# Mutating an antibody Fv against a DUF2508 protein

The target was a DUF2508 domain-containing protein from Bacillota, possibly just one domain of it. Its binding site was mostly helical, mixing aromatic and aliphatic side chains with charged and polar ones.

Target sequence: MPKTAAREQHVNASDLSPEQQKLLRDVLKAREEWRAAHSYFNNASDPALVDHAILLLEAAERKYMFLLKEAKAQGLTVDAF

Starting Fv: VH: EVKLVESGGDLVKPGGSLKLSCAASGFDFDDYAMSWVRQTPDKRLEWVATIDNDGDEEYYPDSVKGRFTISRDNAKNTLYLQIDSLKSEDTAIYFCARITLSLAMDYWGQGTSVTVSS VL: DIVMTQSPATLSVTPGDRVSLSCRASQTVKRDLHWYQQKSHESPRLLIKFASRPESGIPSRFSGSGSGSDFTLSINSVEPEDVGVYYCQNSYEYPLTFGGGTKLEIK

Co-folded model of the target and the binder:
């Protein structure tokens, strides 16, 4: 068996700079932040909280899309969305 | 300006096959999941396939699973729908649509018409 | 599968009327509900996301409300250009499903 599955997952994963590794982590973190904001929005009952939650959700989506675009501009592959 | 242009619709016989294409421009195609939605003659809308931005995950309703295959070529900015074992109920206008994390379809093409007739 | 039921099937109105279009889900979709407008000979156009959030460029006369299984699209003063068919869409779980549509027409 290979010693780590991460190396089989990405064409250039083993040779990434620290900055590129951080960018990939930031993309994955932004996706999780979107999922958290979506859950918050769907579980909010106070109308003022609902309005706040939708703005957070839209902001999280924009952050995710920006970071994904940044990763691809550097030739990085982001797994499965 | 976001633009989606479908093509490949035709008149086909039951049991036949057809491959639809959707040319995308005006946005970074490989950033988005994409969907096919069909509109039957009675004006009802039915979602028929979604593919994620890198092509790793595909989703279908039971009504078309096993007969329809969604695919994409990100180098060509093109979405595809392979339709096999065509049935009369597949008669519809087929739209491609861009989809975001919300699973809302924020841009639609003009559609391409598929008619299945014996 | 989540069944989306829209009513009425057809709504005939006079310009300036306030109208409400109903969409009901067979089980909760929370707020994962979107609205589309389709004018004659055109593709659908996204109007409202997440039950109540208008898309950019949508006239302010359109609004959406509801959560769970009961949703409303409101037009507070119908204009002749609003003629068309309106669809709701479940995005809470696969399969993504649409309502049967409400046709809005001018008397």
């Amino acid at each position: 068996m290979p010693k780590t599955a991460a190396r089989e997952q990405h064409v250039n994963a083993s040779d990434l700079s620290p900055e590129q590794q951080k960018l990939l982590r930031d993309v994955l973190k932004a996706r999780e932040e979107w999922r958290a904001a979506h859950s918050y929005f769907n579980n909010a009952s106070d109308p003022a909280l609902v309005d706040h939650a939708i703005l957070l959700l839209e902001a999280a989506e924009r952050k995710y899309m920006f970071l994904l675009k940044e990763a691809k501009a550097q030739g990085l592959t982001v797994d499965a969305f | 300006e976001v633009k989606l242009v479908e093509s490949g619709g035709d008149l086909v016989k039951p049991g036949g096959s057809l491959k639809l294409s959707c040319a995308a421009s005006g946005f970074d195609f490989d950033d988005y999941a994409m969907s096919w939605v069909r509109q039957t003659p009675d004006k009802r809308l039915e979602w028929v396939a979604t593919i994620d931005n890198d092509g790793d995950e595909e989703y279908y309703p039971d009504s078309v699973k096993g007969r329809f295959t969604i695919s994409r070529d990100n180098a060509k900015n093109t979405l595809y729908l392979q339709i096999d074992s065509l049935k009369s109920e597949d008669t519809a206008i087929y739209f491609c649509a861009r989809i975001t994390l919300s699973l809302a379809m924020d841009y639609w093409g003009q559609g391409t018409s598929v008619t299945v007739s014996s | 599968d989540i069944v989306m039921t829209q009513s009425p099937a057809t709504l005939s109105v006079t310009p300036g009327d306030r109208v409400s279009l109903s969409c009901r889900a067979s089980q909760t979709v929370k707020r994962d509900l979107h609205w589309y407008q389709q004018k004659s000979h055109e593709s659908p156009r996204l109007l409202i996301k997440f039950a109540s959030r208008p898309e950019s460029g949508i006239p302010s006369r359109f609004s959406g409300s509801g959560s769970g299984s009961d949703f409303t699209l409101s037009i507070n003063s119908v204009e002749p250009e609003d003629v068309g068919v309106y669809y709701c869409q479940n995005s809470y779980e696969y399969p993504l499903t649409f309502g049967g549509g409400t046709k809005l027409e001018i008397k």

All structures and outcomes here were computed, and no measured affinity backs them. Antibody residues are marked HC (heavy chain) or LC (light chain), and unmarked residues belong to the target. Numbering runs sequentially along each chain.

## HC S102D + LC R31Y + LC D32I

HC S102 grazed W34. LC R31 lay against F41 and hydrogen-bonded to N42 and the backbone of F41 and A44, while LC D32 hydrogen-bonded to H38 and N42. Predicted recognition was poorer than in the starting design. No reliable pose emerged, so lost hydrogen bonds were only a plausible cause.

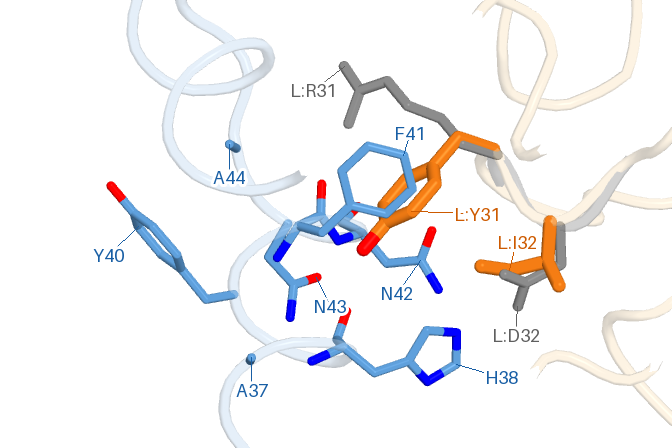
LC R31Y + LC D32I overlaid on the earlier pose near H38, F41 and N42, with old side chains gray, new ones orange and target residues blue. Each close-up shows one of several predicted models, with close polar atoms joined by dashes; only those that persist from model to model count as bonds in the text.

## HC D31G + LC R31L

HC D31 touched M65 and L68 and formed a salt bridge with K72, while LC R31 bonded to the backbone around F41. The pair weakened predicted binding. The complex could not be placed with confidence, and neither mutation could be blamed alone.

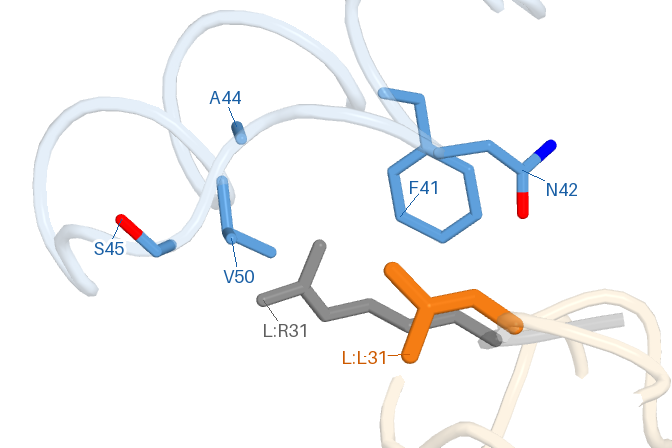
LC R31L beside F41, N42 and A44.

## LC K30N + LC R31T + LC F50L

LC K30 rested on N42, LC R31 on F41, and LC F50 on F41, I54 and L57. This mutant's computed binding was weaker than the starting design's. Its pose was uncertain, though shortening all these side chains may have left the patch poorly covered.

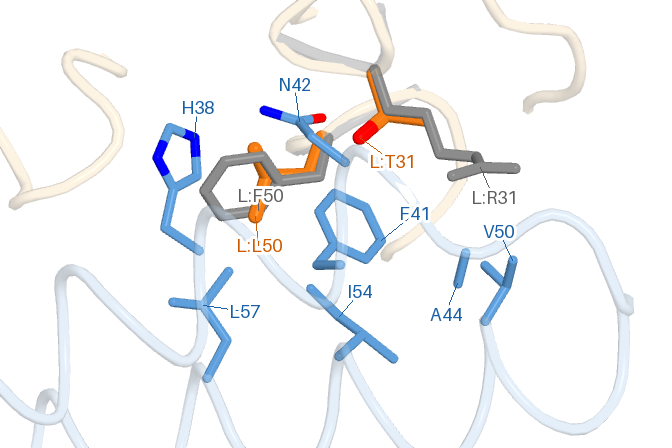
LC R31T + LC F50L overlaid on the earlier pose near F41, I54 and L57.

## HC D31Y + HC L101K + LC R31I

HC D31 paired with K72, HC L101 nestled against W34, E61 and Y64, and LC R31 met F41. The combination was predicted to lower affinity, with no dependable pose. Burying a lysine beside aromatic rings may have cost something, as may losing the arginine.

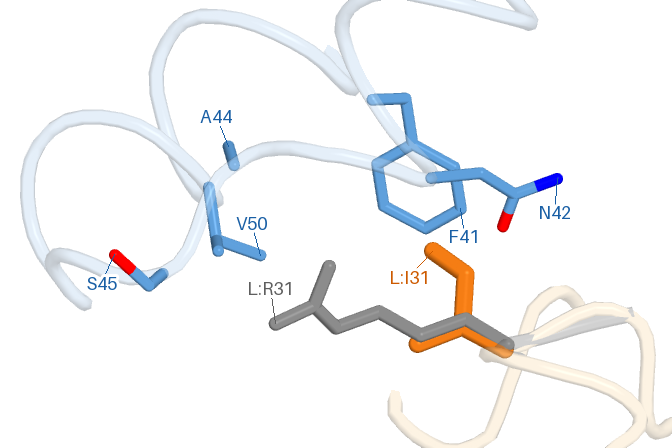
LC R31I overlaid on the earlier pose near F41, N42 and A44.

## HC L101Y + LC K30N + LC R31K

HC L101 sat by W34 and Y64, and LC K30 and LC R31 both met N42. By the model's reckoning, this was a weaker binder than the starting design, and its placement was unresolved. Lysine keeps arginine's charge but lacks its flat, hydrogen-bonding guanidinium group, one possible contributor.

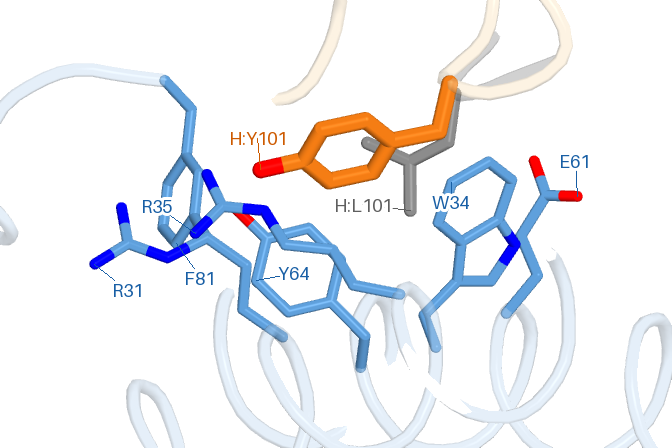
HC L101Y overlaid on the earlier pose near W34, E61 and Y64.

## HC D30K + LC R31I

HC D30 held K72 through a salt bridge and a backbone hydrogen bond, and LC R31 gripped the region around F41. The mutant's modelled hold was looser, without a trustworthy pose. Placing lysine near K72 probably added repulsion, while isoleucine's side chain could not hydrogen-bond.

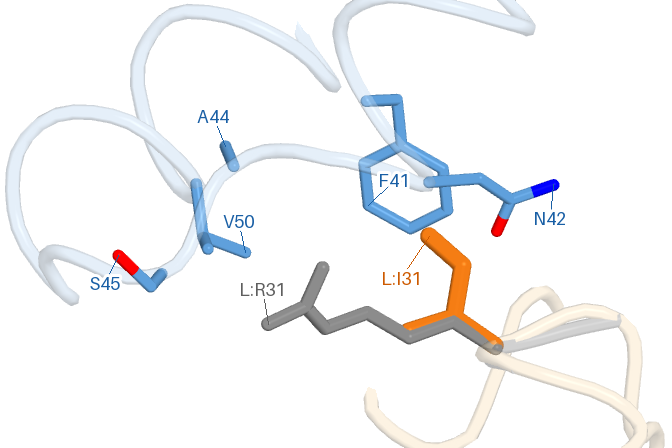
LC R31I overlaid on the earlier pose near F41, A44 and V50.

## LC D32E

LC D32 hydrogen-bonded to H38 and N42. With glutamate there, predicted recognition was poorer than in the starting design, and no convincing pose formed. Since the charge was unchanged, the extra length probably put the carboxylate out of position.

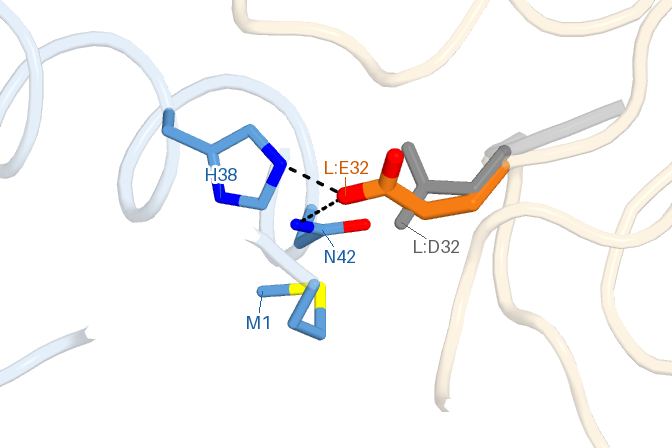
LC D32E beside H38 and N42.

## HC D31V

HC D31 lay against M65 and L68 while pairing with K72. The mutation greatly improved predicted binding and was carried forward.

Valine touched all of those residues, and HC D28 settled against K69, although HC D30 lost its salt bridge and hydrogen bond to K72. The greasy M65 and L68 surface probably suited valine better than a carboxylate, which is costly to strip of water.

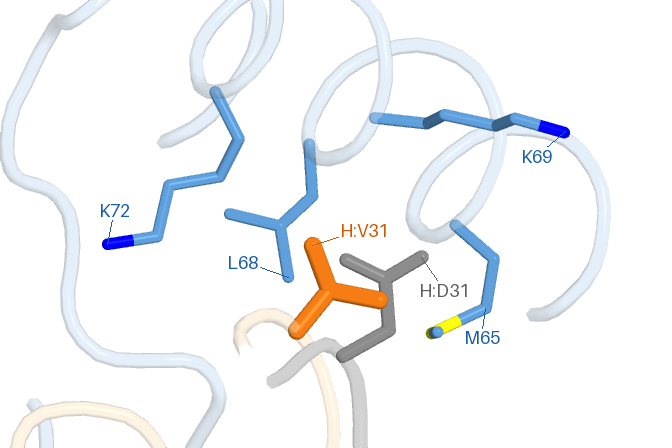
HC D31V among M65, L68, K69 and K72.

## HC I51Y + LC R31F

HC I51 had no lasting target contact, while LC R31 now touched V50 as well as its earlier partners. Computed binding was on par with the best design so far, and the pair was not kept.

HC Y51 stayed clear of the target. LC F31 lay against F41 and N42, keeping the backbone bond to N42 but losing those to F41 and A44. The pose shifted, and new heavy-chain bonds to K72 and the target's R31 may have compensated.

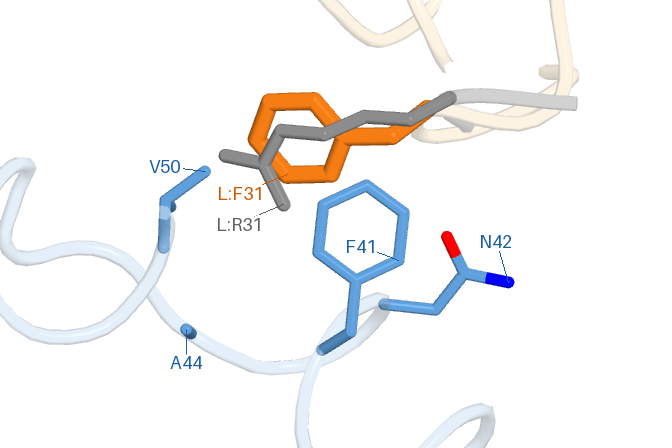
LC R31F beside F41, N42 and V50.

## LC R31N

LC R31 reached the backbone of F41 and A44 and touched V50. Asparagine was predicted to lower affinity. It still bonded to F41 and N42 but no longer met A44 or V50, suggesting that polarity without reach was insufficient.

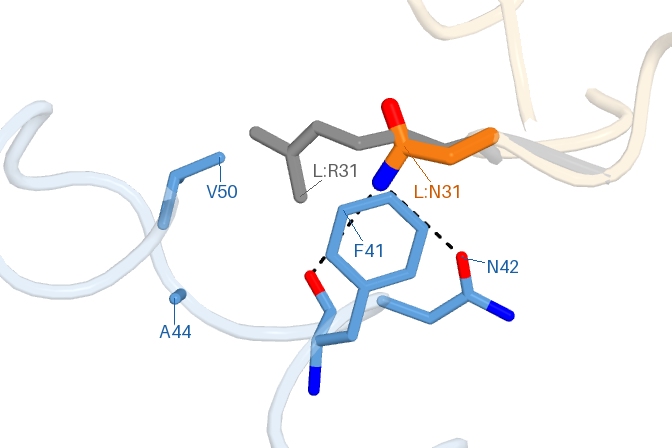
LC R31N near F41, N42 and A44.

## HC D54I + HC D56G + LC R31F

HC D54 formed a salt bridge with K72, and both it and HC D56 sat near the like-charged D79. LC R31 bonded to F41 and A44. The model rated this mutant below the best design so far.

HC I54 touched T77 and D79, HC G56 made no stable contact, and LC F31 touched F41 and V50. Losing the salt bridge and the arginine's hydrogen bonds may have outweighed any relief of repulsion.

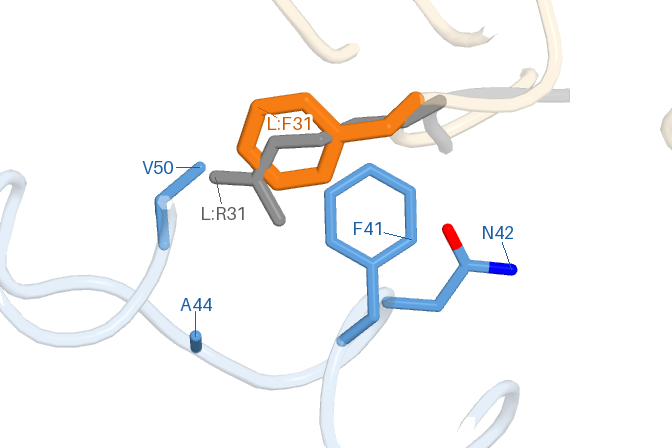
LC R31F near F41, A44 and V50.

## HC V31D + HC A33G + HC D56G

HC V31 covered M65, L68 and K72, HC A33 touched F81, and HC D56 lay near D79. The modelled hold was looser than that of the best design so far.

The restored aspartate paired with K72 but left M65, and the glycines only brushed F81 and P2. This fitted the earlier preference for valine, although the glycines may have contributed.

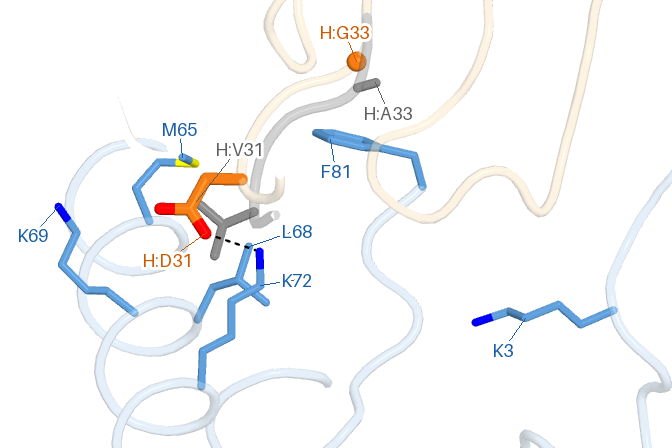
HC V31D + HC A33G near M65, L68, K72 and F81.

## HC D52E

HC D52 touched K3 and lay near D79. Predicted recognition about equalled that of the best design so far, and the mutation was not kept. Glutamate only skimmed K3, and HC E57 lost contact with it, suggesting that K3 mattered little.

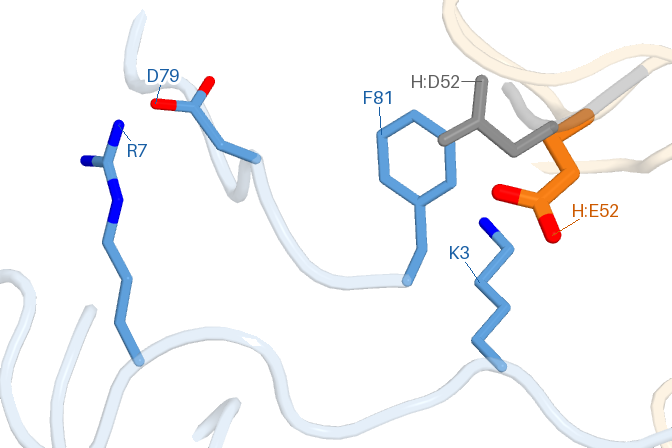
HC D52E near K3, D79 and F81.

## HC D28T + LC R53H

HC D28 formed a salt bridge with K69, and LC R53 formed one with E58 while touching I54. The pair had little effect on predicted binding and was dropped.

Threonine barely reached K69, while histidine stayed on I54 and hydrogen-bonded to E58. HC L101 gained a backbone bond to E61. The salt bridges may have been worth little, or the new bonds may have offset their loss.

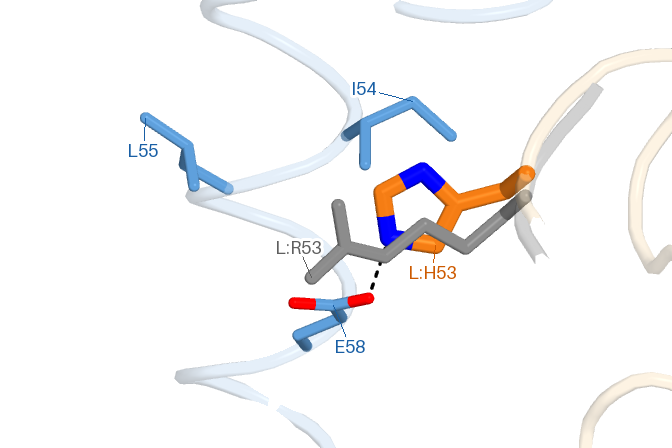
LC R53H beside I54 and E58.

## HC D54Y + HC G55R + HC L101M

HC D54 paired with K72 but sat near D79, HC G55 had no consistent contact, and HC L101 touched W34, E61, Y64 and F81. Computed binding was stronger than in the best design so far, and all three mutations were kept.

The pose shifted. HC Y54 lay against L28, V78 and the target's R31, hydrogen-bonding to the last. HC R55 met D79, and HC M101 stayed on W34, E61 and Y64 with a backbone bond to E61. Broader packing and less acid near D79 were plausible reasons, but no mutation was tested alone.

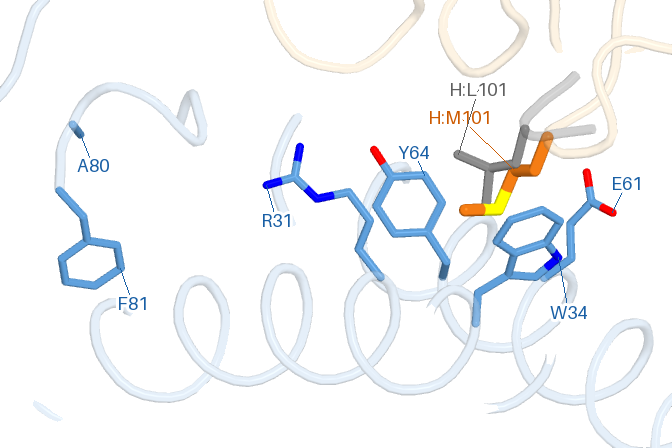
HC L101M among W34, E61 and Y64.

## HC V31D + HC Y54I + HC M101L

HC V31 touched M65, L68 and K69, HC Y54 spanned L28, V78 and the target's R31, and HC M101 bonded to E61. This mutant was predicted to lower affinity sharply.

HC D31 paired with K69 but left L68, HC I54 made only glancing contacts, and HC L101 lacked the bond to E61. Thinner packing probably hurt, though the blame could not be divided.

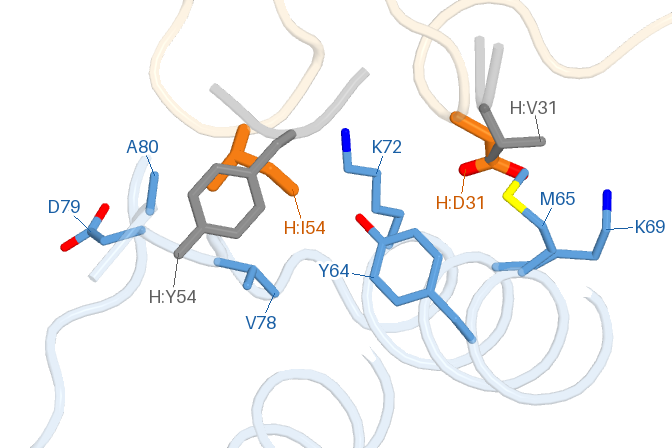
HC Y54I + HC V31D near M65, K69 and V78.

## HC A33G + LC F50L

HC A33 no longer touched the target consistently, and LC F50 rested on H38, F41 and L57. By the model's reckoning, this was a stronger binder than the best design so far, so both mutations were kept.

HC G33 remained out of contact, LC L50 touched only F41, and LC K30 gained a hydrogen bond to N43. These contacts did not clearly explain the gain, and each mutation had earlier appeared in a losing combination.

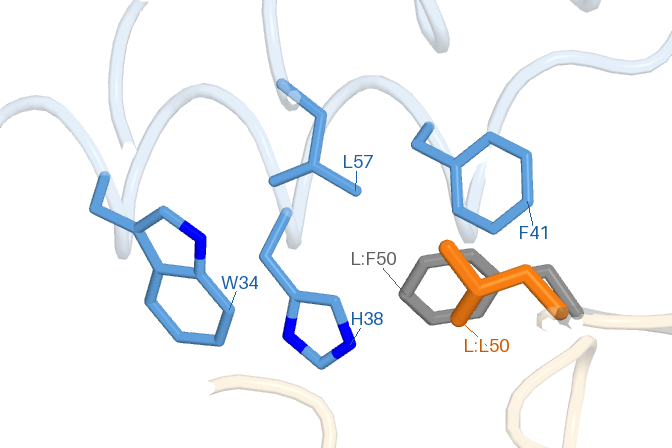
LC F50L near H38, F41 and L57.

## HC D30G + LC D32T

HC D30 made a backbone hydrogen bond to K72, and LC D32 bonded to H38 and N42. The modelled hold was looser than that of the best design so far. Glycine scarcely met K72, and threonine kept N42 but lost H38. Either loss could have been responsible.

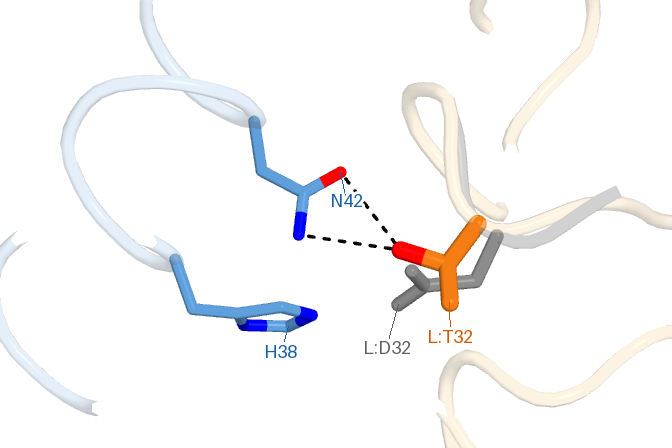
LC D32T beside H38 and N42.

## The final design

The best design overall carried HC D31V + HC A33G + HC D54Y + HC G55R + HC L101M + LC F50L. Its predicted binding was far better than the starting design's, and its interface was modelled with confidence.

Final Fv: VH: EVKLVESGGDLVKPGGSLKLSCAASGFDFDVYGMSWVRQTPDKRLEWVATIDNYRDEEYYPDSVKGRFTISRDNAKNTLYLQIDSLKSEDTAIYFCARITMSLAMDYWGQGTSVTVSS VL: DIVMTQSPATLSVTPGDRVSLSCRASQTVKRDLHWYQQKSHESPRLLIKLASRPESGIPSRFSGSGSGSDFTLSINSVEPEDVGVYYCQNSYEYPLTFGGGTKLEIK

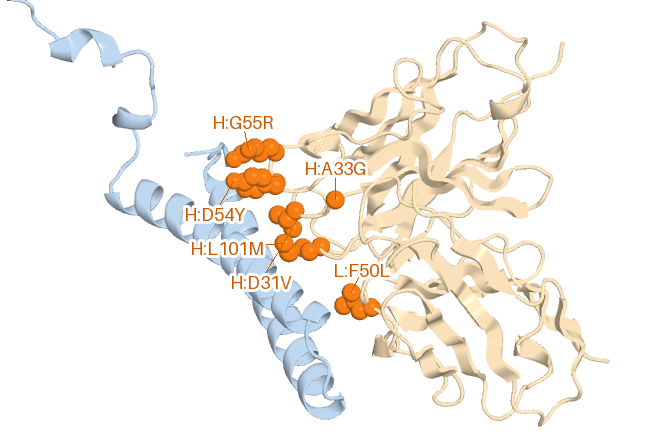
The whole final complex, with the target pale blue, the binder pale orange and side chains that differ from the start as orange spheres.

## What this target wants

The predictions favored a compact hydrophobic side chain at HC 31, where valine covered M65 and L68. This was the clearest gain from a single mutation. They also favored, as a group, tyrosine at HC 54 against L28, R31 and V78, arginine at HC 55, and methionine at HC 101 against W34, E61 and Y64.

On the light chain, they favored precise polar contacts: aspartate at LC 32 for H38 and N42, and arginine's long reach at LC 31 for the F41 and A44 backbone. Leucine at LC 50 was favored only alongside glycine at HC 33.

The predictions argued against aspartate at HC 31 despite its salt bridge, against lengthening LC D32, and against shortening LC R31 to asparagine. No mutant that replaced LC R31 came out ahead, although one carrying phenylalanine there held level.